Q: The target is a DUF866-domain-containing protein from Debaryomycetaceae.

Target sequence: MLTYILQASAVLKNVTGLQPVDTMAYPFDYKFIVKCTGCKTEHNNPVEMNRFDKFEITGFRREANFLFKCRECRRERYATLTRLPNKIDQDGCQTPILKISTHGIELLEFIPDDQFECQSSLSQRVIQEIGLEEGEWYDFDEEGNGDVGIHDVKWEIVLSR

Starting minibinder: GKIAERAVKEGEELAKKAEEILKKAAKGEVDYEFLSDFKKELKKRAFILYRIGTPATKAMNAEINELTRKVRSKM

A model of the two together, with the target as the first chain:
């Protein structure tokens, strides 16, 4: 079993508390490019995991958040996600966001293909529906009469030992 | 009210569409991008149902969330 930390840094303009929108009402779908560690086959499509899906692991009477059967080696692979209690608030600091415990899965790349949220420092409004697929986002905060933005977003997957 | 009733009806229509798409997915007749886009549509509907918050819309939200999980598993 391997444990990974997904962490992120960004440069923030007039916003704080950048994080995935990740609730029971709107689960964040964490998208990864993955490889089976048993047969070393990279999966053709990205996989998506979220904190609220539950699958029973065969033979262990435990649950995982993600489960797939490798087509090459036919072994069951699974992962469990734990949201860490951090938000991105400080420019350039790598902030741990998610802990991913895996069995038989190597995480190669994170693809930010879901919604993020933050809070305007100008108006204190929570801004949702933020996309970071291109590593940046800009807007005008009408209530706070000023620009808000996020850029230089960097994602890292770190193997925890 | 009328808002909740319409939201439930729209949810039922989307649920029927989801069952049809899942059958096509089982036959390999839809690709990853189609399923990914459809999953996002399901999530948006589920959030609307949750926000309305009546017993009927919460029941439909639960059904849509389960269908979303099934679509995700086919991706």
């Amino acid at each position: 079993m391997l444990t990974y930390i997904l962490q992120a840094s960004a440069v923030l303009k007039n916003v704080t508390g950048l994080q995935p929108v990740d609730t029971m009402a709107y689960p964040f779908d964490y998208k990864f490019i993955v490889k089976c560690t048993g047969c070393k086959t990279e999966h053709n499509n990205p996989v998506e995991m979220n904190r609220f899906d539950k699958f029973e692991i065969t033979g262990f009477r435990r649950e995982a958040n993600f489960l797939f059967k490798c087509r090459e080696c036919r072994r069951e692979r699974y992962a469990t996600l734990t949201r860490l209690p951090n938000k991105i608030d400080q420019d350039g600091c790598q902030t741990p966001i998610l802990k991913i415990s895996t069995h038989g899965i190597e995480l190669l790349e994170f693809i930010p293909d879901d919604q993020f949220e933050c809070q305007s420092s100008l108006s204190q409004r929570v801004i949702q529906e933020i996309g970071l697929e291109e590593g940046e986002w800009y807007d005008f905060d009408e209530e706070g009469n000023g620009d808000v933005g996020i850029h230089d977003v960097k994602w890292e997957i770190v193997l925890s030992r | 009210g009328k808002i909740a009733e319409r939201a439930v009806k729209e949810g039922e229509e989307l649920a029927k569409k989801a069952e049809e798409i899942l059958k096509k997915a089982a036959k390999g007749e839809v690709d990853y991008e189609f399923l990914s886009d459809f999953k996002k549509e399901l999530k948006k509907r589920a959030f609307i149902l949750y926000r309305i918050g009546t017993p009927a819309t919460k029941a439909m939200n639960a059904e849509i969330n389960e269908l979303t999980r099934k679509v995700r598993s086919k991706m």

A: Every structure here, and every gain, loss or tie in binding, is a computational estimate rather than a measurement.

Q: Binder loop residue M75 rests against target E48. What does M75N do to predicted affinity?

A: It falls sharply, and the mutant has no reliable bound position. Short, polar asparagine probably cannot replace methionine's packing.

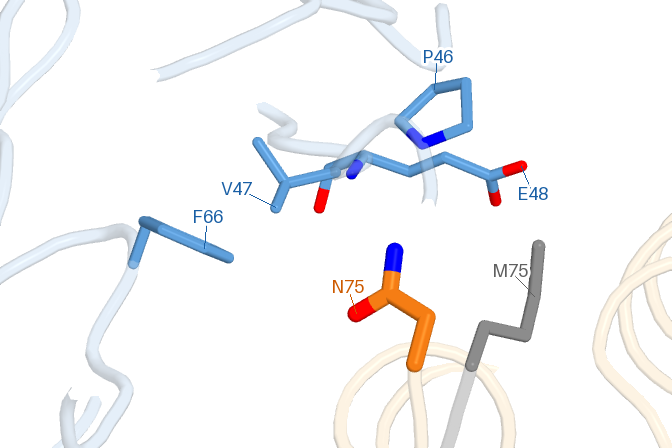
M75N near target P46, V47, E48 and F66, with the old side chain gray, the new one orange and target residues blue. Here and below, any dashes link polar atoms that lie close in one sampled model; the description keeps to bonds found in a majority of the models.

Q: Binder E33 in helix 2 and K74 in helix 3 make no lasting target contact. Is E33K + K74Y an upgrade or a downgrade?

A: A predicted upgrade, and it becomes the running best. Neither new residue engages the target. Elsewhere, binder F47 gains packing with target Q128 and E129, and binder N61 hydrogen-bonds to target A25's backbone, while binder K39 and M75 stop packing against target D29 and E48, respectively. The benefit seems indirect and cannot be assigned to either change.

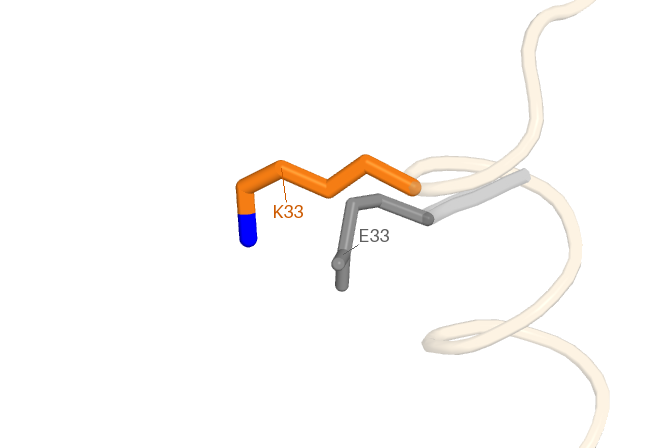
E33K, with no target residue close enough to draw.

Q: Binder R45 in helix 2 also lacks a steady partner. Does R45Q outperform the running best?

A: Yes, it is predicted to bind better, and it is carried forward. Glutamine has no steady partner either, so contacts don't explain the gain.

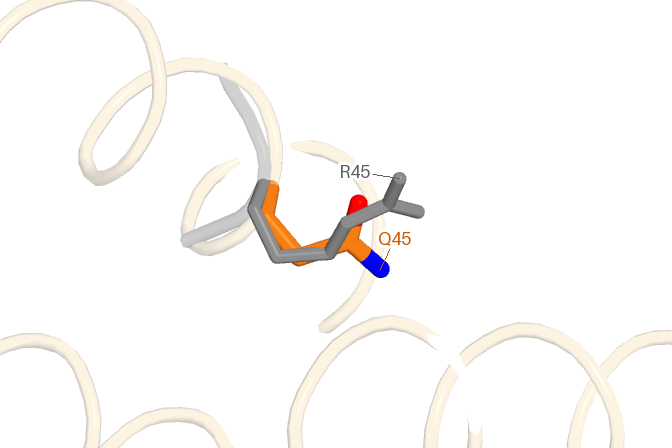
R45Q, with no target residue nearby.

Q: Binder Y32 in helix 2 lies against target N45 and P46. How does Y32F affect affinity?

A: Predicted affinity falls. The ring keeps both contacts, but binder N65 loses its hydrogen bond to target M24's backbone. The tyrosine hydroxyl, which bonds to target K31 in the starting design, may suit these polar surroundings.

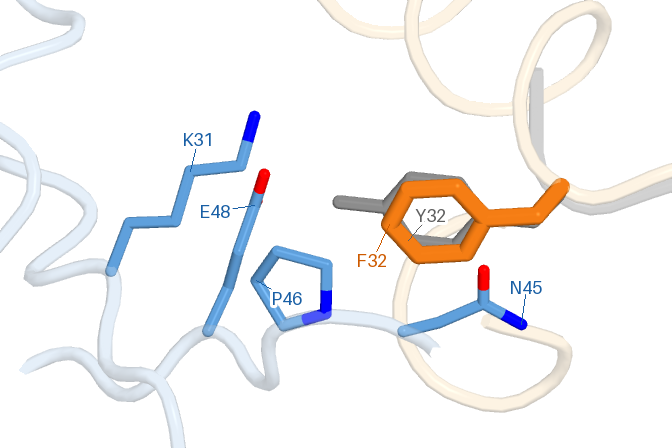
Y32F beside target K31, N45, P46 and E48.

Q: Binder A59 in helix 3 has no regular target contact. Is A59E a step up or down?

A: Neither; it is predicted to be a sideways move and is not kept. The glutamate finds no partner, which probably explains the tie.

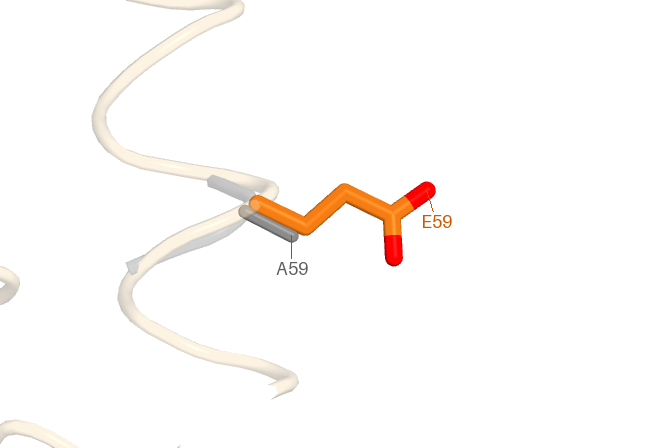
A59E, with no target residue within drawing range.

Q: Neighboring binder residue K58 is similarly unengaged. Does K58R beat the running best?

A: No, their predicted binding is alike, so lysine stays. Arginine preserves the charge and adds no lasting contact.

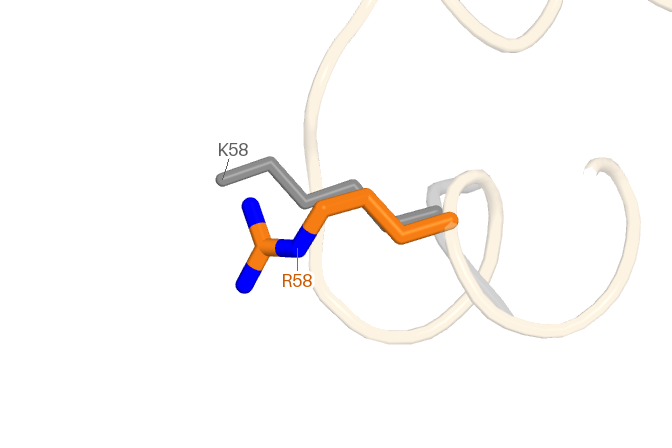
K58R, with no target residue close by.

Q: In binder helix 3, N65 hydrogen-bonds to the backbone of target M24 and A25, while S73 grazes target F55. What follows from N65Y + S73W?

A: Predicted affinity drops steeply. Tyrosine trades those bonds for packing against target P27, and tryptophan lies against target F55. Binder N61 loses target A25, and binder F47 loses target Q115. The missing backbone bonds are a plausible cause, though this pair doesn't separate the changes.

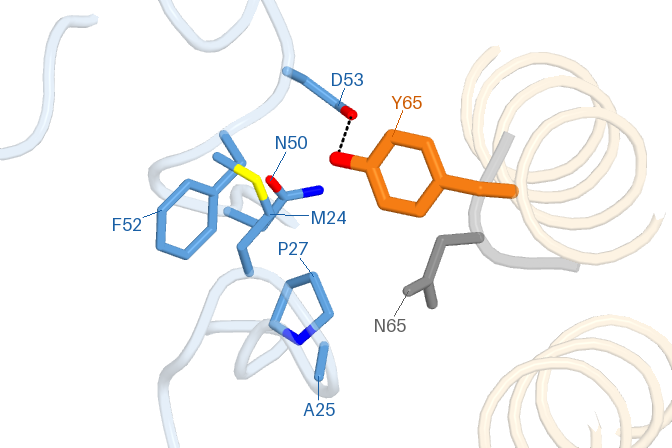
N65Y among target M24, A25, P27, N50, F52 and D53.

Q: Binder N65 makes those backbone bonds, and R69, a turn further along, leans on target D53. Is N65E + R69Q an upgrade or a downgrade?

A: A predicted downgrade. Neither replacement holds a target contact. Binder Y32 and S36 gain hydrogen bonds, but binder F47 leaves target Q115, Q128 and E129. Making the binder more negative probably suits this acidic surface poorly, though either change could be responsible.

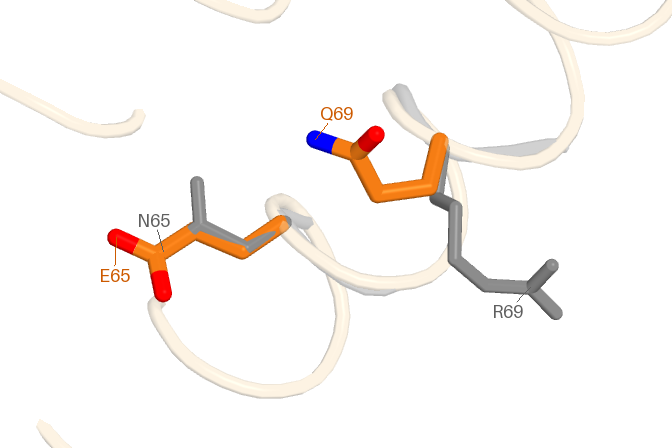
N65E + R69Q, with the old binder overlaid on the new pose and no target residue near enough to draw.

Q: Binder R72 in helix 3 forms salt bridges with target D29 and D53 and presses against target E48 and D53. Does R72E outperform the running best?

A: No, it is predicted to underperform. Glutamate sits close to both aspartates, likely turning attraction into repulsion. Binder Y32 and S36 again gain hydrogen bonds, while binder F47 loses the same packing as in the previous mutant.

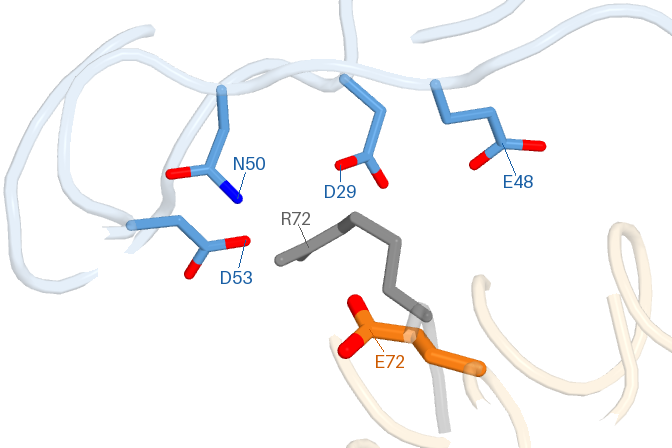
R72E facing target D29, E48, N50 and D53.

Q: What about N65Y alone, replacing the binder's partner for the backbone of target M24 and A25?

A: Predicted affinity falls a long way, so this change is harmful even without S73W. Tyrosine meets target P27 and hydrogen-bonds to target D53, but its backbone bonds are gone, as is binder N61's packing against target A25. A bulky ring seems a poor substitute for a compact amide beside this loop.

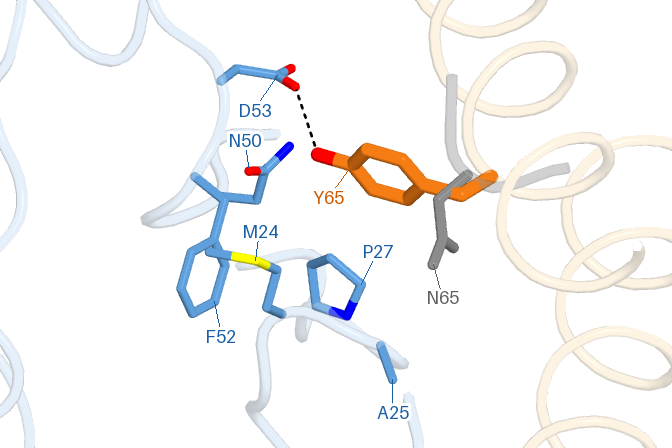
N65Y alone, with target M24, A25, P27, N50, F52 and D53.

Q: Binder K40 in helix 2 salt-bridges target D113, though it lies near the similarly charged target K31. Binder R69 touches target D53. Is K40I + R69K a step up or down?

A: A large step down in predicted binding. Isoleucine makes no steady contact, while the new lysine touches target D53 and F55 and bonds to target K54's backbone. Binder F47, N61 and N65 each lose contact. Losing the salt bridge may outweigh any relief from repulsion, but neither change is isolated.

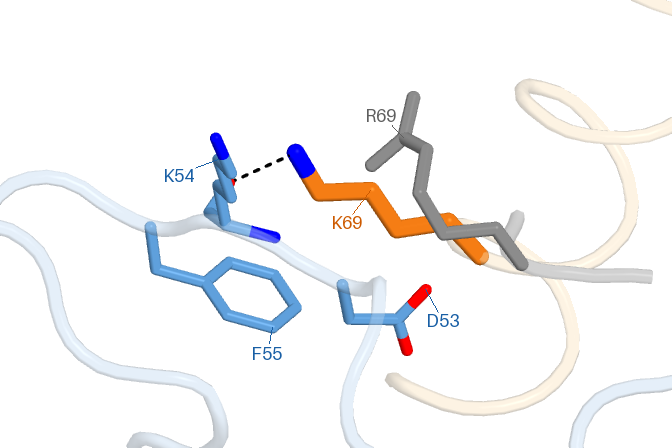
R69K beside target D53, K54 and F55.

Q: Binder R51 in helix 2 brushes target Q128 and E129, and binder N65 bonds to target M24 and A25. Does R51V + N65R beat the running best?

A: No, its predicted binding is far weaker. Valine has no steady partner. Arginine keeps the backbone bond to target M24, but both it and binder N61 lose target A25. The longer side chain may disturb the fit there, and R51V may also contribute.

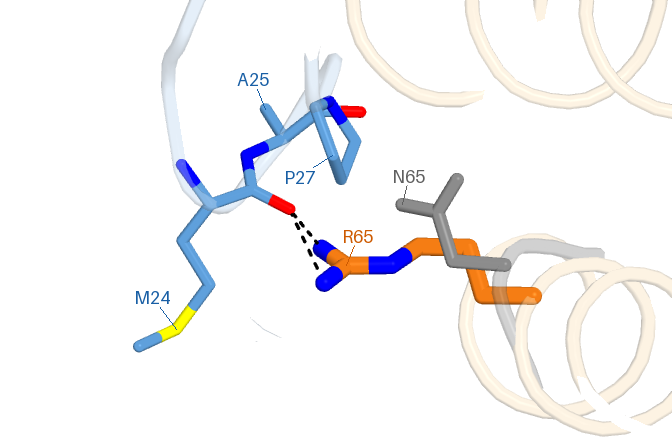
N65R near target M24, A25 and P27.

Q: In binder helix 2, K43 salt-bridges target D29 and D114, bonds to target P27's backbone and lies against target Y26 and D29. Binder F47 contacts target Y26, Q115, Q128 and E129. How does affinity respond to K43I + F47L?

A: Predicted affinity plunges, and no dependable complex emerges. Isoleucine cannot make lysine's polar links, and leucine lacks phenylalanine's broad ring. Either loss, or both, could undermine the interface.

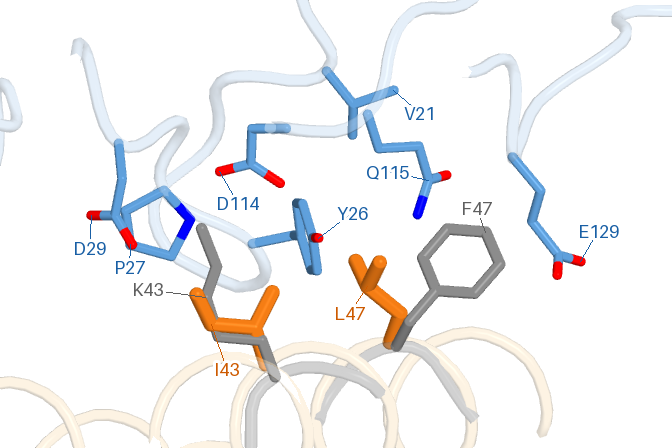
K43I + F47L overlaid on the earlier design's pose, with target V21, Y26, P27, D29, D114, Q115 and E129.

Q: Binder R69 rests on target D53. Is R69N an upgrade or a downgrade?

A: A major predicted downgrade. Asparagine scarcely reaches that aspartate, binder F47 loses target Q115, and binder N61 loses target A25. Arginine's length and positive charge may help seat the whole helix.

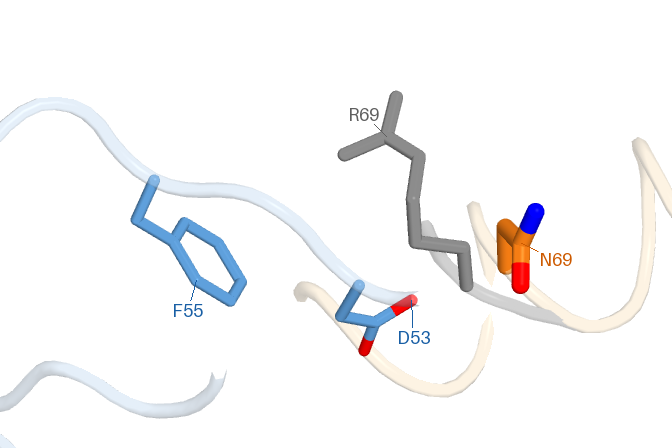
R69N with target D53 and F55.

Q: Binder Y32 sets its ring against target N45 and P46. Does Y32E outperform the running best?

A: No, it is predicted to do much worse. Glutamate hydrogen-bonds to target N45 but gives up the packing. Together with the smaller loss from Y32F, this suggests that ring and hydroxyl both matter.

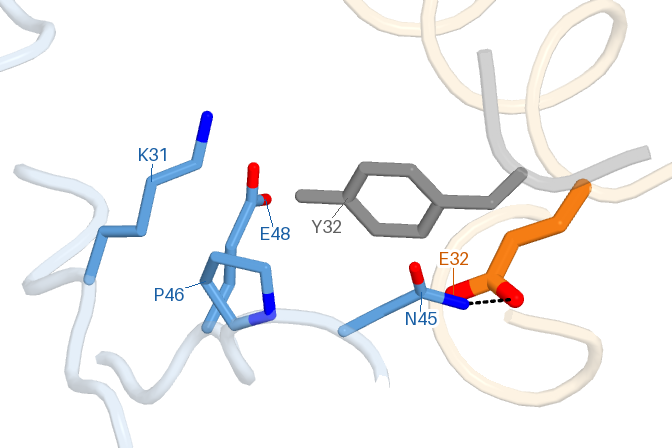
Y32E near target K31, N45, P46 and E48.

Q: Binder R51 only skims target Q128 and E129. What does R51A do to affinity?

A: Predicted affinity falls. Alanine makes no lasting contact. Binder Y32 gains a hydrogen bond to target K31, but binder N61 loses packing with target A25 and binder N65 its bond to target M24. Even loosely placed, arginine may usefully attract target E129.

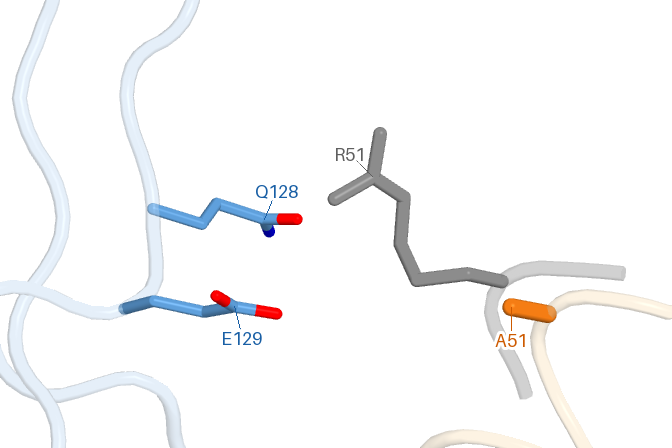
R51A opposite target Q128 and E129.

Q: Binder A59 has no steady partner, whereas binder R72 bridges target D29 and D53 and touches target E48. Is A59K + R72K a step up or down?

A: A predicted step down. Binder K59 stays unengaged, and K72 keeps only the bridge to target D29. Other contacts shift, with binder F47 exchanging target Q115 and Q128 for A25. Arginine's broad charged group probably spans the aspartates better, although A59K's share is unknown.

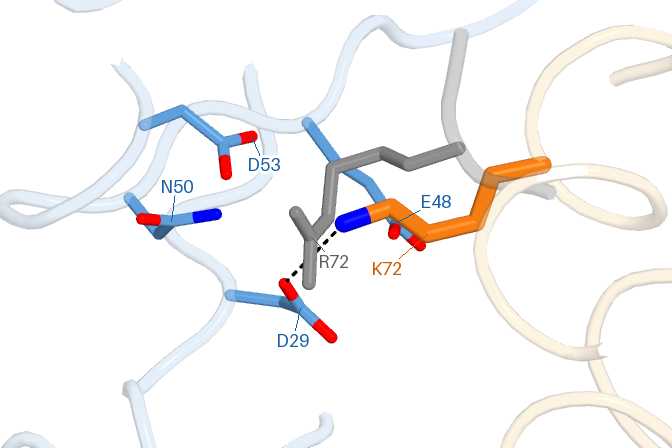
R72K among target D29, E48, N50 and D53.

Q: Binder K40 pairs with target D113 near target K31, and binder M75 is modelled against target E48 in the running best. Does K40G + M75R do better?

A: No, predicted binding is much poorer. Glycine loses the salt bridge, and arginine lies against target F66 instead. Binder F47 and N61 lose some packing, while binder R72 gains some. Glycine may also loosen helix 2, but the two effects cannot be separated.

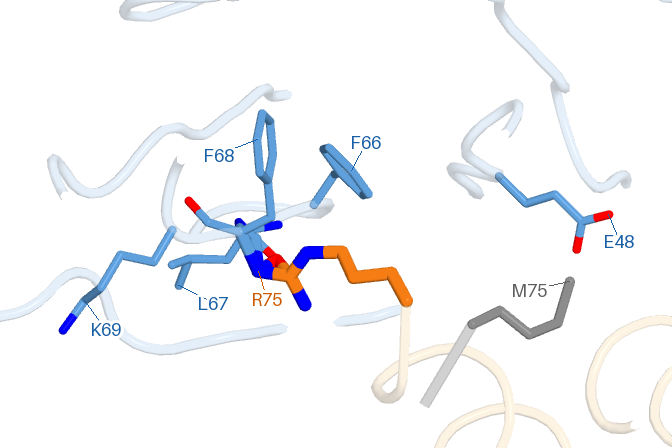
M75R near target E48, F66, L67, F68 and K69.

Q: Binder N61 in helix 3 touches target A25 and hydrogen-bonds to its backbone. How does N61L affect affinity?

A: Predicted affinity rises, making this the running best. Leucine keeps the packing without the hydrogen bond. Binder A46 and Y50 now meet target Y26, and binder R51 settles against target E129, although binder N65 loses its bond to target M24. A nonpolar side chain probably suits the target's alanine and lets neighboring residues fit more closely.

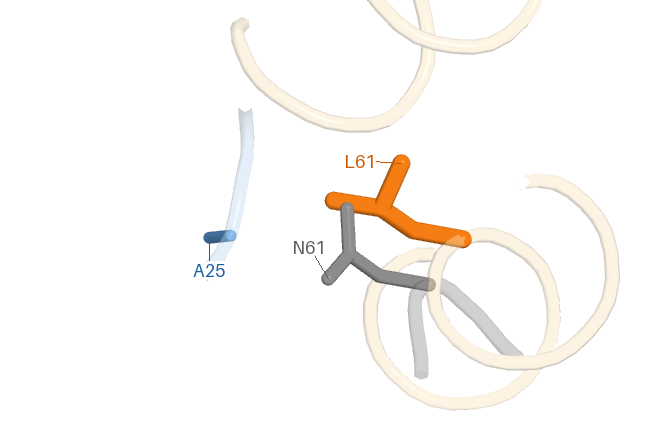
N61L beside target A25.

Q: Which design is best overall?

A: The one carrying E33K + R45Q + N61L + K74Y. It is predicted to bind far better than the start, with a confidently modelled interface.

Its sequence: GKIAERAVKEGEELAKKAEEILKKAAKGEVDYKFLSDFKKELKKQAFILYRIGTPATKAMLAEINELTRKVRSYM

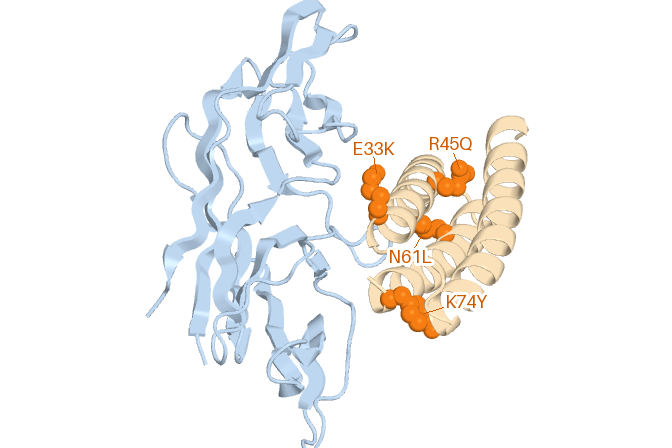
The final complex, with the target pale blue, the binder pale orange and side chains that differ from the start as orange spheres.

Q: What does this target want from a binder?

A: The predictions favor long, positive side chains facing its acidic residues. Binder K39 pairs with target D29 and E48, binder K40 with target D113, binder K43 with target D29 and D114, binder R51 with target E129, and binder R72 with target D29 and D53. Arginine is also favored at binder position 69, despite having no steady contact in the final complex.

They also favor aromatic and nonpolar packing: binder Y32 against target N45 and P46, binder F47 and Y50 around target V21 and Y26, and binder L61 against target A25. Binder position 65 appears to need a compact amide that bonds to the target backbone, and methionine is the best residue tried at 75.

The predictions argue against acidic residues at binder positions 32 and 72, bulk at 65, and shorter side chains at 51, 69 or 75. Positions outside the interface can still improve predicted binding, for reasons the contacts leave unclear.